The target was a lipocalin-like domain-containing protein.

Target sequence: MKKLNTFFAGLMLLLLSLQVNAQTKKGVDYFEGKWKIAIPGTPLGDLKRLIILEKKDNGLSGVVKDDATGKEIAKISKVEVKDNEITIYYNANDVDAVLLLTRKDDEHVAGNLLEAYTVEGIRVKE

Starting binder: SSPRDEALKAEMFAYMERKAAEMKKRNPKGAEIIEEFIRKARGEPMPAARLKIEFKLVMLAIPPAD

The predicted pose of the binder on its target:
């Protein structure tokens, strides 16, 4: 009886540990890859961007592209990485952009551009 | 609107006109986008703080020259 109760407690701790590990993709590991970002309601209408993030020196670097044409808009200057949030800095046409993206689920992010325009994003499949 | 806000808007319009002129040779379609924004912003007044943010977005949204 006591050894059986200890076995169930041990198995339950193992199962909880596995569930925690399955939910631990975060920071660089989560945000690395390609993201389609939608920016609705701008003075120029609805904008779409492709953001490509690559691992570099324990952080992220990458580029911002126009989604429709694939042309590079800017190289990313800096990425600040937190477990469930990144802040992407870039410059285009002499204007500094600040793009905040927060994890929503494994395939979706949401946030803002310039603390003013709501953005939503979807992970691009490989 | 306040006199301070109107002064800030006047500075913003002068700035936006300079950016359009500066861009005209290297990216004429981009300059047209700026000029159209200026016309819309004069016809539909907004606070200087909002004008600044919206113009930043316009500049970020201008596609590269061909």
């Amino acid at each position: 009886m006591k050894k059986l109760n200890t076995f169930f407690a041990g198995l339950m701790l193992l199962l909880l540990s596995l569930q925690v590990n399955a939910q631990t993709k975060k920071g660089v590991d989560y945000f690395e890859g390609k993201w389609k970002i939608a920016i609705p309601g701008t003075p120029l209408g609805d904008l779409k961007r492709l953001i490509i993030l690559e691992k570099k020196d324990n952080g992220l670097s990458g580029v911002v592209k126009d989604d429709a044409t694939g042309k590079e808009i800017a190289k990313i200057s800096k990425v600040e990485v937190k477990d469930n949030e990144i802040t992407i800095y870039y410059n285009a046409n002499d204007v500094d952009a600040v793009l905040l993206l927060t994890r929503k689920d494994d395939e979706h992010v949401a946030g803002n551009l310039l603390e003013a325009y709501t953005v939503e994003g979807i992970r691009v499949k490989e | 609107s306040s006199p301070r806000d109107e002064a800030l808007k006047a500075e913003m319009f002068a700035y936006m006109e300079r950016k359009a002129a500066e861009m005209k040779k290297r990216n004429p379609k981009g300059a047209e986008i700026i000029e159209e924004f200026i016309r819309k912003a004069r016809g539909e007044p907004m606070p200087a703080a909002r004008l600044k943010i919206e113009f930043k977005l316009v500049m970020l949204a201008i596609p590269p020259a061909d």

All structures and binding effects described here are computed predictions, not experimental findings.

## Trial 1: L57K

The binder was altered by L57K, in helix 3, and its predicted grip loosened. Leucine had rested against the target's T42, P43, L113 and Y117. Lysine kept Y117, hydrogen bonding to it through backbone, and reached A116, but left the others. A charged side chain probably suited this largely nonpolar patch poorly. The starting design remained the running best.

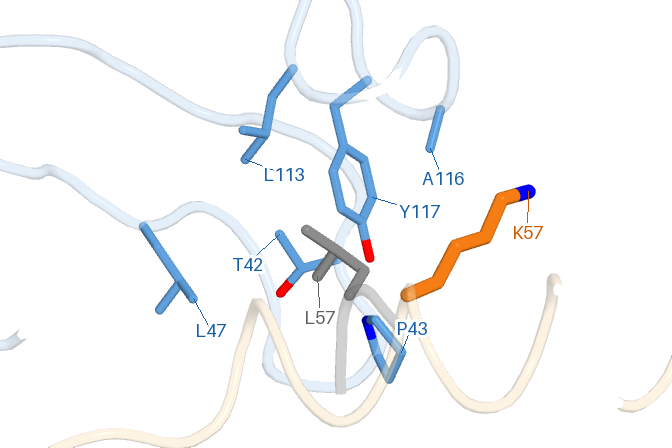
L57K, with the old side chain gray, the new one orange, and target residues including T42, P43, L113 and Y117 blue. Only one of the repeated predictions is pictured each time, with dashes for its possible hydrogen bonds; only those that persist from model to model count as bonds in the text.

## Trial 2: L60F

L60F, also in helix 3, made predicted binding weaker. Leucine had sat among the target's A92, V95, A97 and L114. Phenylalanine lost A92 while reaching I39, Y90 and L113. The wider contact did not help, perhaps because the rigid ring fitted less comfortably, and leucine stayed.

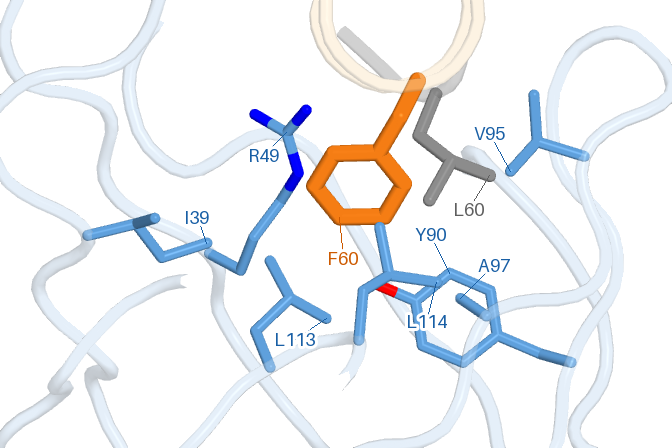
L60F among target residues I39, Y90, V95, A97, L113 and L114.

## Trial 3: M23T

With M23T, in helix 1, the binder was predicted to hold the target about as firmly. Methionine had leaned on the target's N93, whereas the shorter threonine found no lasting partner, suggesting that this contact was worth little. The mutation was not kept.

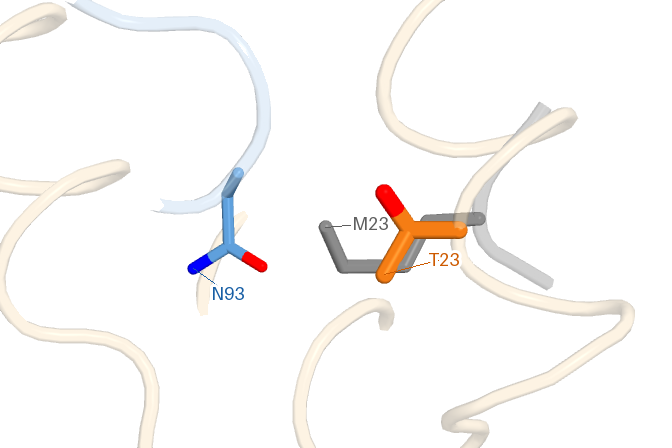
M23T beside target residue N93.

## Trial 4: I53Y/K56Q

When I53Y/K56Q was made in helix 3, computed affinity slipped. Tyrosine, like isoleucine, only grazed the target's L114 and Y117. Glutamine kept lysine's contact with target V95 and added L114, and the binder's A61 gained a backbone hydrogen bond to target R49. These contacts did not explain the decline, and both mutations were dropped.

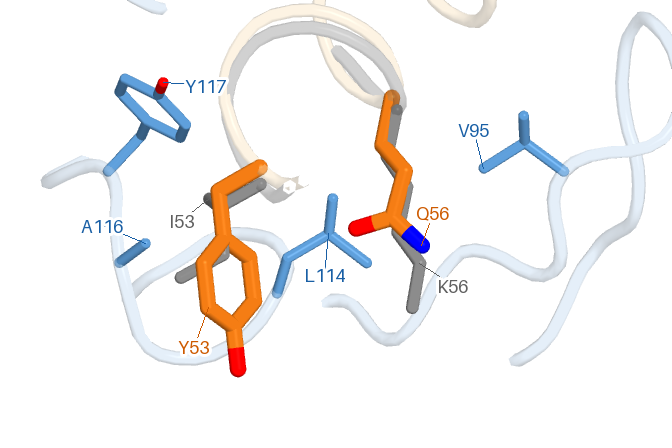
I53Y/K56Q with target residues V95, L114, A116 and Y117.

## Trial 5: Y15H/K40R

The binder received Y15H/K40R, which tightened its modelled grip. Position 15, in helix 1, had no lasting contact with the target before or after. In helix 2, arginine formed a hydrogen bond to the backbone of target P43, where lysine had been unengaged, and the binder's P64 also settled against target K71. Arginine's longer reach and multiple hydrogen bond donors offered a plausible reason for the gain, but neither mutation was tested alone. This design became the running best.

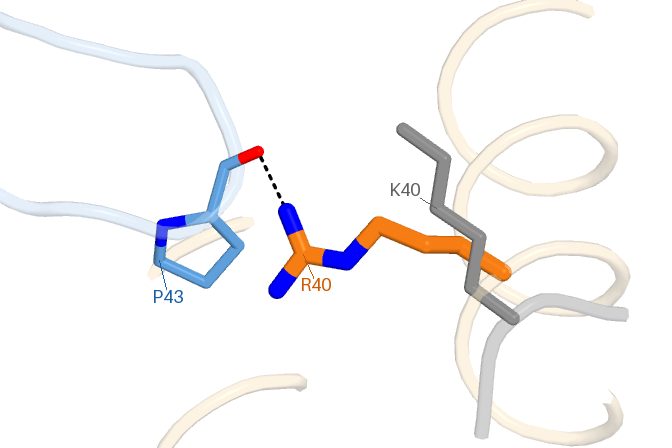
K40R beside target residue P43.

## Trial 6: L57Q/D66T

L57Q/D66T made predicted binding much weaker. Glutamine still lay against the target's T42, P43 and Y117 but lost L113. At the binder's C terminus, threonine merely brushed target K71, as aspartate did in the running best. A polar amide in the nonpolar site at 57 seemed the likelier cause, though the pairing left that open. Neither was kept.

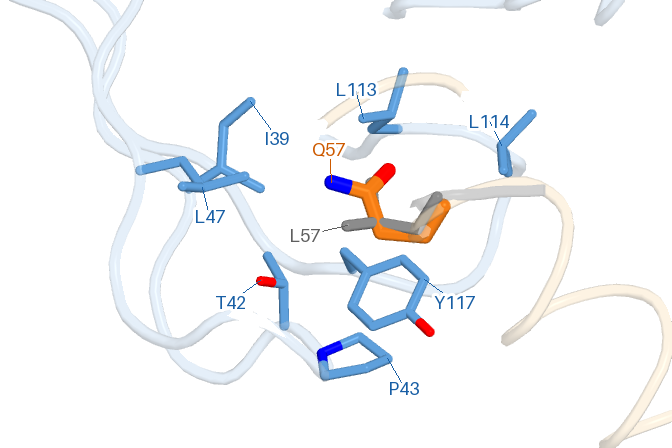
L57Q among target residues T42, P43, L113 and Y117.

## Trial 7: I53Y/D66Y

With I53Y/D66Y, the modelled binder held the target far less firmly. In the running best, I53 was seated against target Y117, and tyrosine gave this up for a glancing contact with L114. The binder's new Y66 made a backbone hydrogen bond to target K71. Both designs containing I53Y had now lost ground, hinting that the ring fitted poorly, although each carried another mutation. The pair was discarded.

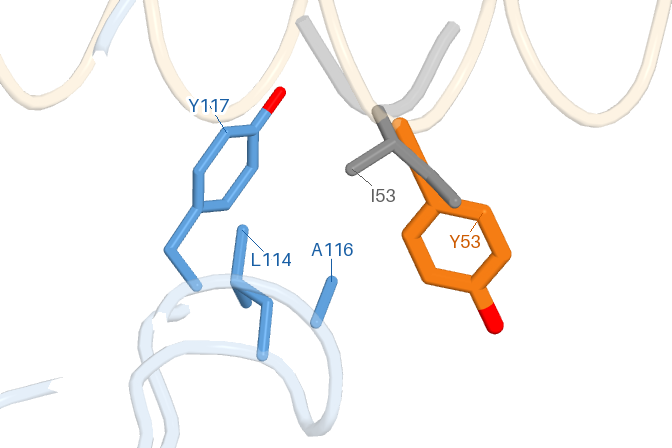
I53Y near target residues L114, A116 and Y117.

## Trial 8: L57Y

When L57Y was made, predicted affinity fell sharply. Tyrosine kept the target's P43 and Y117, traded T42 and L113 for L114 and A116, and hydrogen bonded to the L114 backbone. Meanwhile the binder's F37 and R40 lost their hold on target P43, and its I53 came off target Y117. The ring was probably too bulky to fit without disturbing its neighbors, and it was not retained.

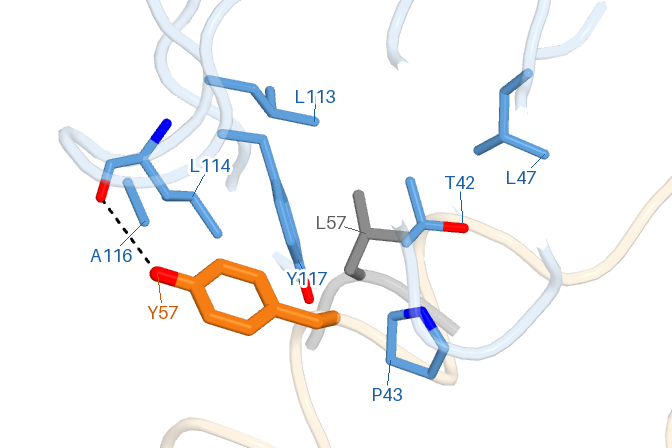
L57Y with target residues T42, P43, L113, L114, A116 and Y117.

## Trial 9: M59Q

Altering helix 3 by M59Q loosened the binder's computed grip. The backbone hydrogen bond to target N93 survived, as did the contact with V95, but glutamine no longer nestled against N93. Methionine's less polar side chain presumably covered this surface better, and it stayed.

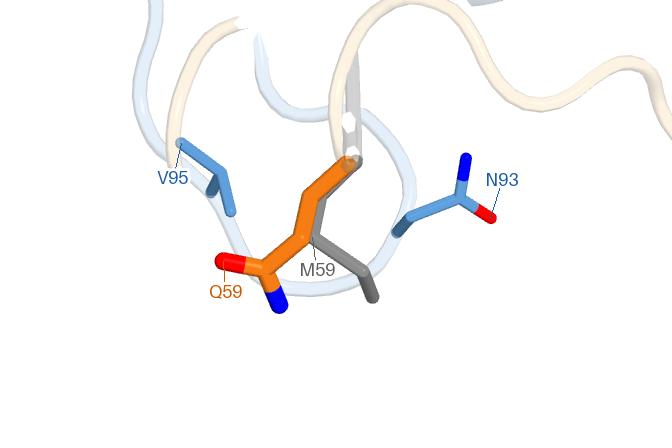
M59Q beside target residues N93 and V95.

## Trial 10: L60I

L60I made no real difference to predicted binding. Isoleucine kept the target's V95, A97 and L114 and exchanged A92 for L113. This hydrophobic site apparently tolerated different branching in an aliphatic side chain of the same size. The running best was unchanged.

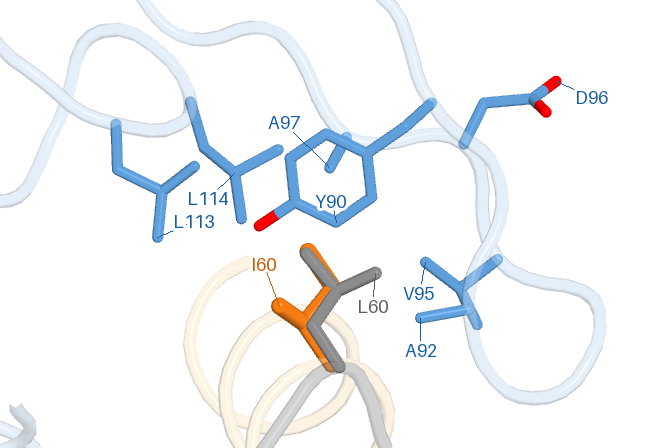
L60I among target residues A92, V95, A97, L113 and L114.

## Trial 11: L57M

With L57M, the binder was predicted to hold the target more firmly. Methionine touched the same target residues as leucine: T42, P43, L113 and Y117. Nearby, the binder's L60 gained contact with target L113, while its I62 lost a backbone hydrogen bond to target N93. The flexible, unbranched chain may have followed the nonpolar surface more closely, without lysine's charge or tyrosine's bulk. L57M joined Y15H/K40R in the running best.

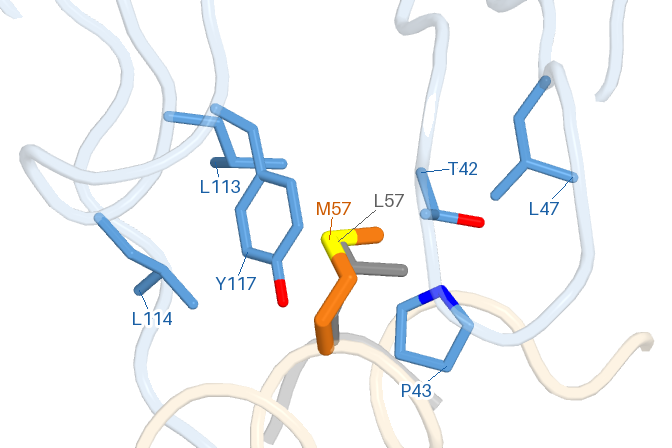
L57M among target residues T42, P43, L113 and Y117.

## Trial 12: A61G

When A61G was made in helix 3, computed affinity was essentially preserved. Alanine had rested on target L44, while glycine only skimmed L44, L47 and R49. The methyl group appeared to contribute little, but removing it brought no advantage, and alanine stayed.

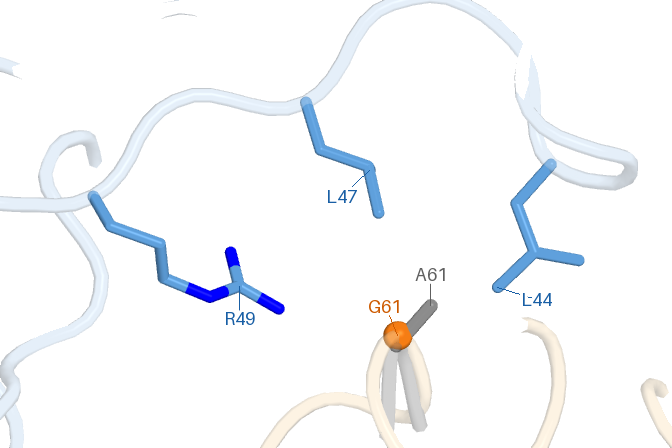
A61G near target residues L44, L47 and R49.

## Trial 13: D66A

The binder's tail was altered by D66A, leaving its predicted grip much as it was. In the running best, this aspartate formed a salt bridge with target K71, which alanine scarcely reached. An ion pair at a chain end often yields little, since it competes with water and restrains a mobile segment. The mutation was not adopted.

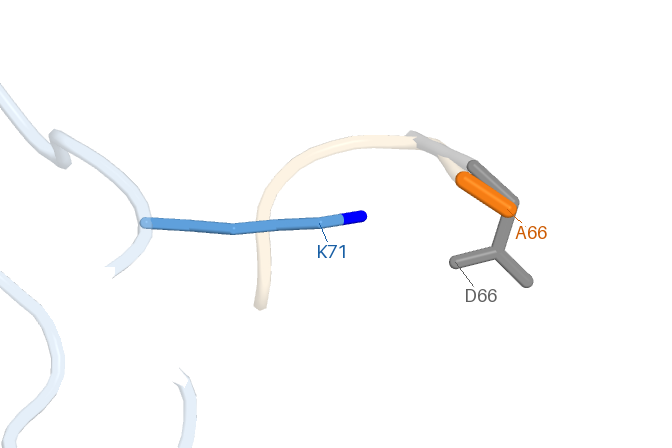
D66A beside target residue K71.

## Trial 14: D66G

D66G left modelled binding about the same. Glycine also gave up the salt bridge to target K71 for a passing contact, strengthening the inference that the bridge was dispensable. The running best kept its aspartate.

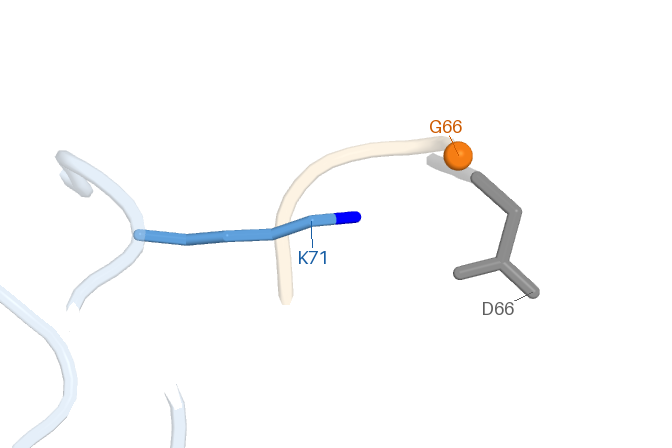
D66G beside target residue K71.

## Trial 15: I33M/E54R

With I33M/E54R, the binder was expected to hold the target about as firmly. Methionine in helix 2 preserved the contact with target L44, and arginine in helix 3 lay against target P43 as glutamate had. That contact probably used the aliphatic stem common to both side chains, whatever their charge. The binder's R40 lost its hydrogen bond to target P43 at no evident net cost. Neither mutation was carried forward.

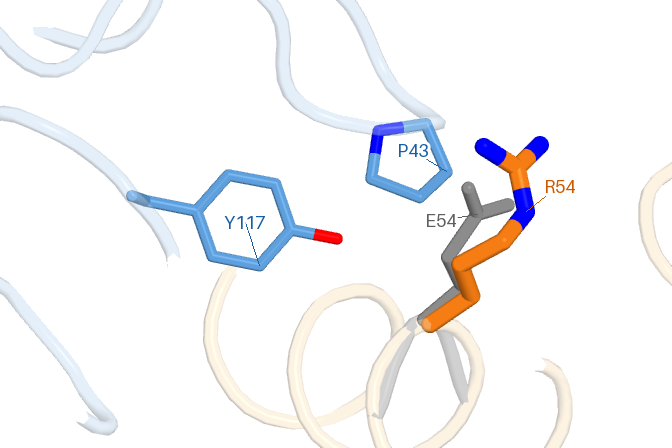
E54R with target residues P43 and Y117.

## Trial 16: R40K/M57I

When R40K/M57I was made, predicted affinity dropped. Lysine lost arginine's hydrogen bond to target P43, while isoleucine retained all of methionine's partners. Among the backbone hydrogen bonds, binder L60 to target R49 disappeared and binder I62 to target N93 returned. The loss of arginine, the stiffer beta-branched side chain at 57, or both could have been responsible. R40 and M57 stayed.

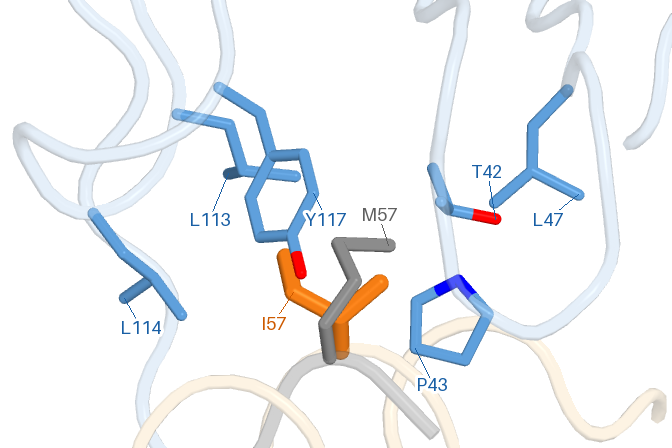
M57I among target residues T42, P43, L113 and Y117.

## Trial 17: M23W/E54W

The binder was altered by M23W/E54W, and its computed grip hardly changed. W23 kept the contact with target N93 and added a hydrogen bond to D94, while W54 remained on target P43. The binder's R26 gained a salt bridge to target D94, but its E22 drew close to that same negative charge, and the R40 hydrogen bond and the tail's salt bridge were lost. Gains and losses may have cancelled, and the running best stood.

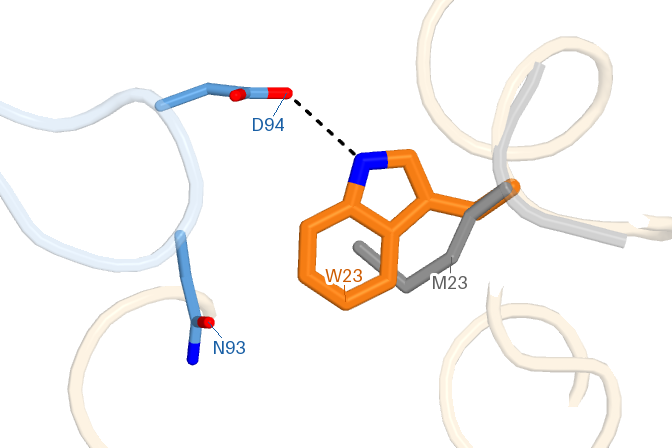
M23W beside target residues N93 and D94.

## Trial 18: M59W/L60W

M59W/L60W made predicted binding far weaker. Both tryptophans hydrogen bonded to target N93, and W60 reached Y90, but it lost leucine's contact with target L114 and its backbone hydrogen bond to R49. Farther away, the binder's K19 lost its salt bridge to target D94, and its I33 left target L44. Adjacent indoles probably demanded enough room to shift the binder, though their separate effects were unknown. Both were discarded.

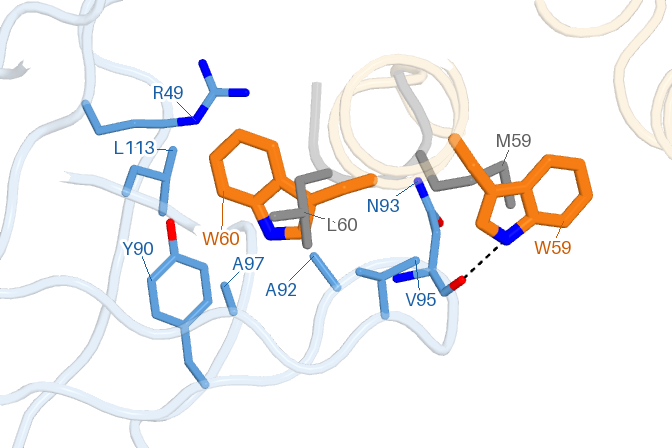
M59W/L60W with target residues R49, Y90, N93, V95 and L113.

## Trial 19: K56I/L60N

With K56I/L60N, the modelled binder held the target less firmly. Isoleucine kept lysine's contact with target V95 and added L114. Asparagine hydrogen bonded to target Y90 but withdrew from A92, V95, A97, L113 and L114. The new polar bond probably could not repay the lost hydrophobic packing, although L60N was not tested alone. The pair was not kept.

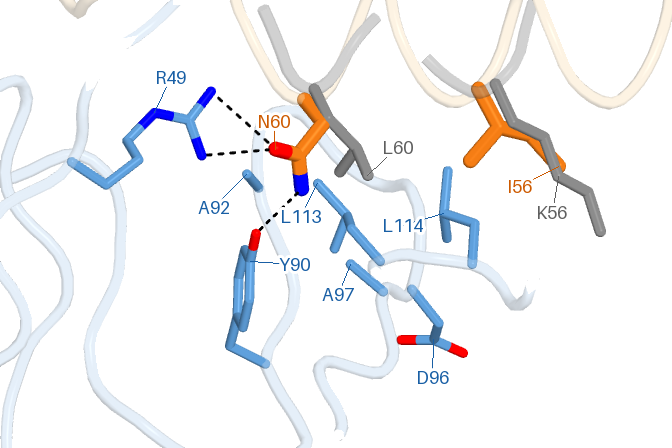
K56I/L60N with target residues Y90, A92, A97, L113 and L114.

## The final design and the target's preferences

The best design overall came from trial 11 and carried Y15H/K40R/L57M. It was predicted to bind far better than the starting design, and its interface was modelled with confidence.

Final binder: SSPRDEALKAEMFAHMERKAAEMKKRNPKGAEIIEEFIRRARGEPMPAARLKIEFKMVMLAIPPAD

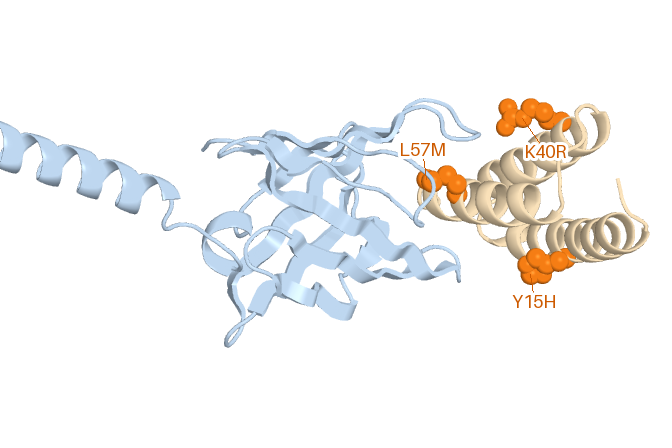
The final complex, with the target pale blue, the binder pale orange, and the side chains changed by Y15H/K40R/L57M as orange spheres.

The predictions favor an interface carried by the binder's helix 3, chiefly through medium-sized nonpolar side chains at 57, 59 and 60. At 57, facing the target's T42, P43, L113 and Y117, they prefer methionine to leucine, and leucine to lysine or tyrosine. At 60 they favor leucine or isoleucine against the target's V95, A97 and L114, and at 59 methionine over glutamine against N93 and V95. Arginine at 40, within reach of the target's P43 backbone, is favored together with histidine at 15, though its own share is uncertain.

Binder positions 23, 33, 54, 61 and 66 appear more forgiving, some on the evidence of paired mutations only. The predictions argue against aromatic rings at 57 and 60 and lysine at 57, and more tentatively against polar amides at either position and tyrosine at 53. On this target they favor a close nonpolar fit over the extra contacts or hydrogen bonds that a larger or more polar side chain can make.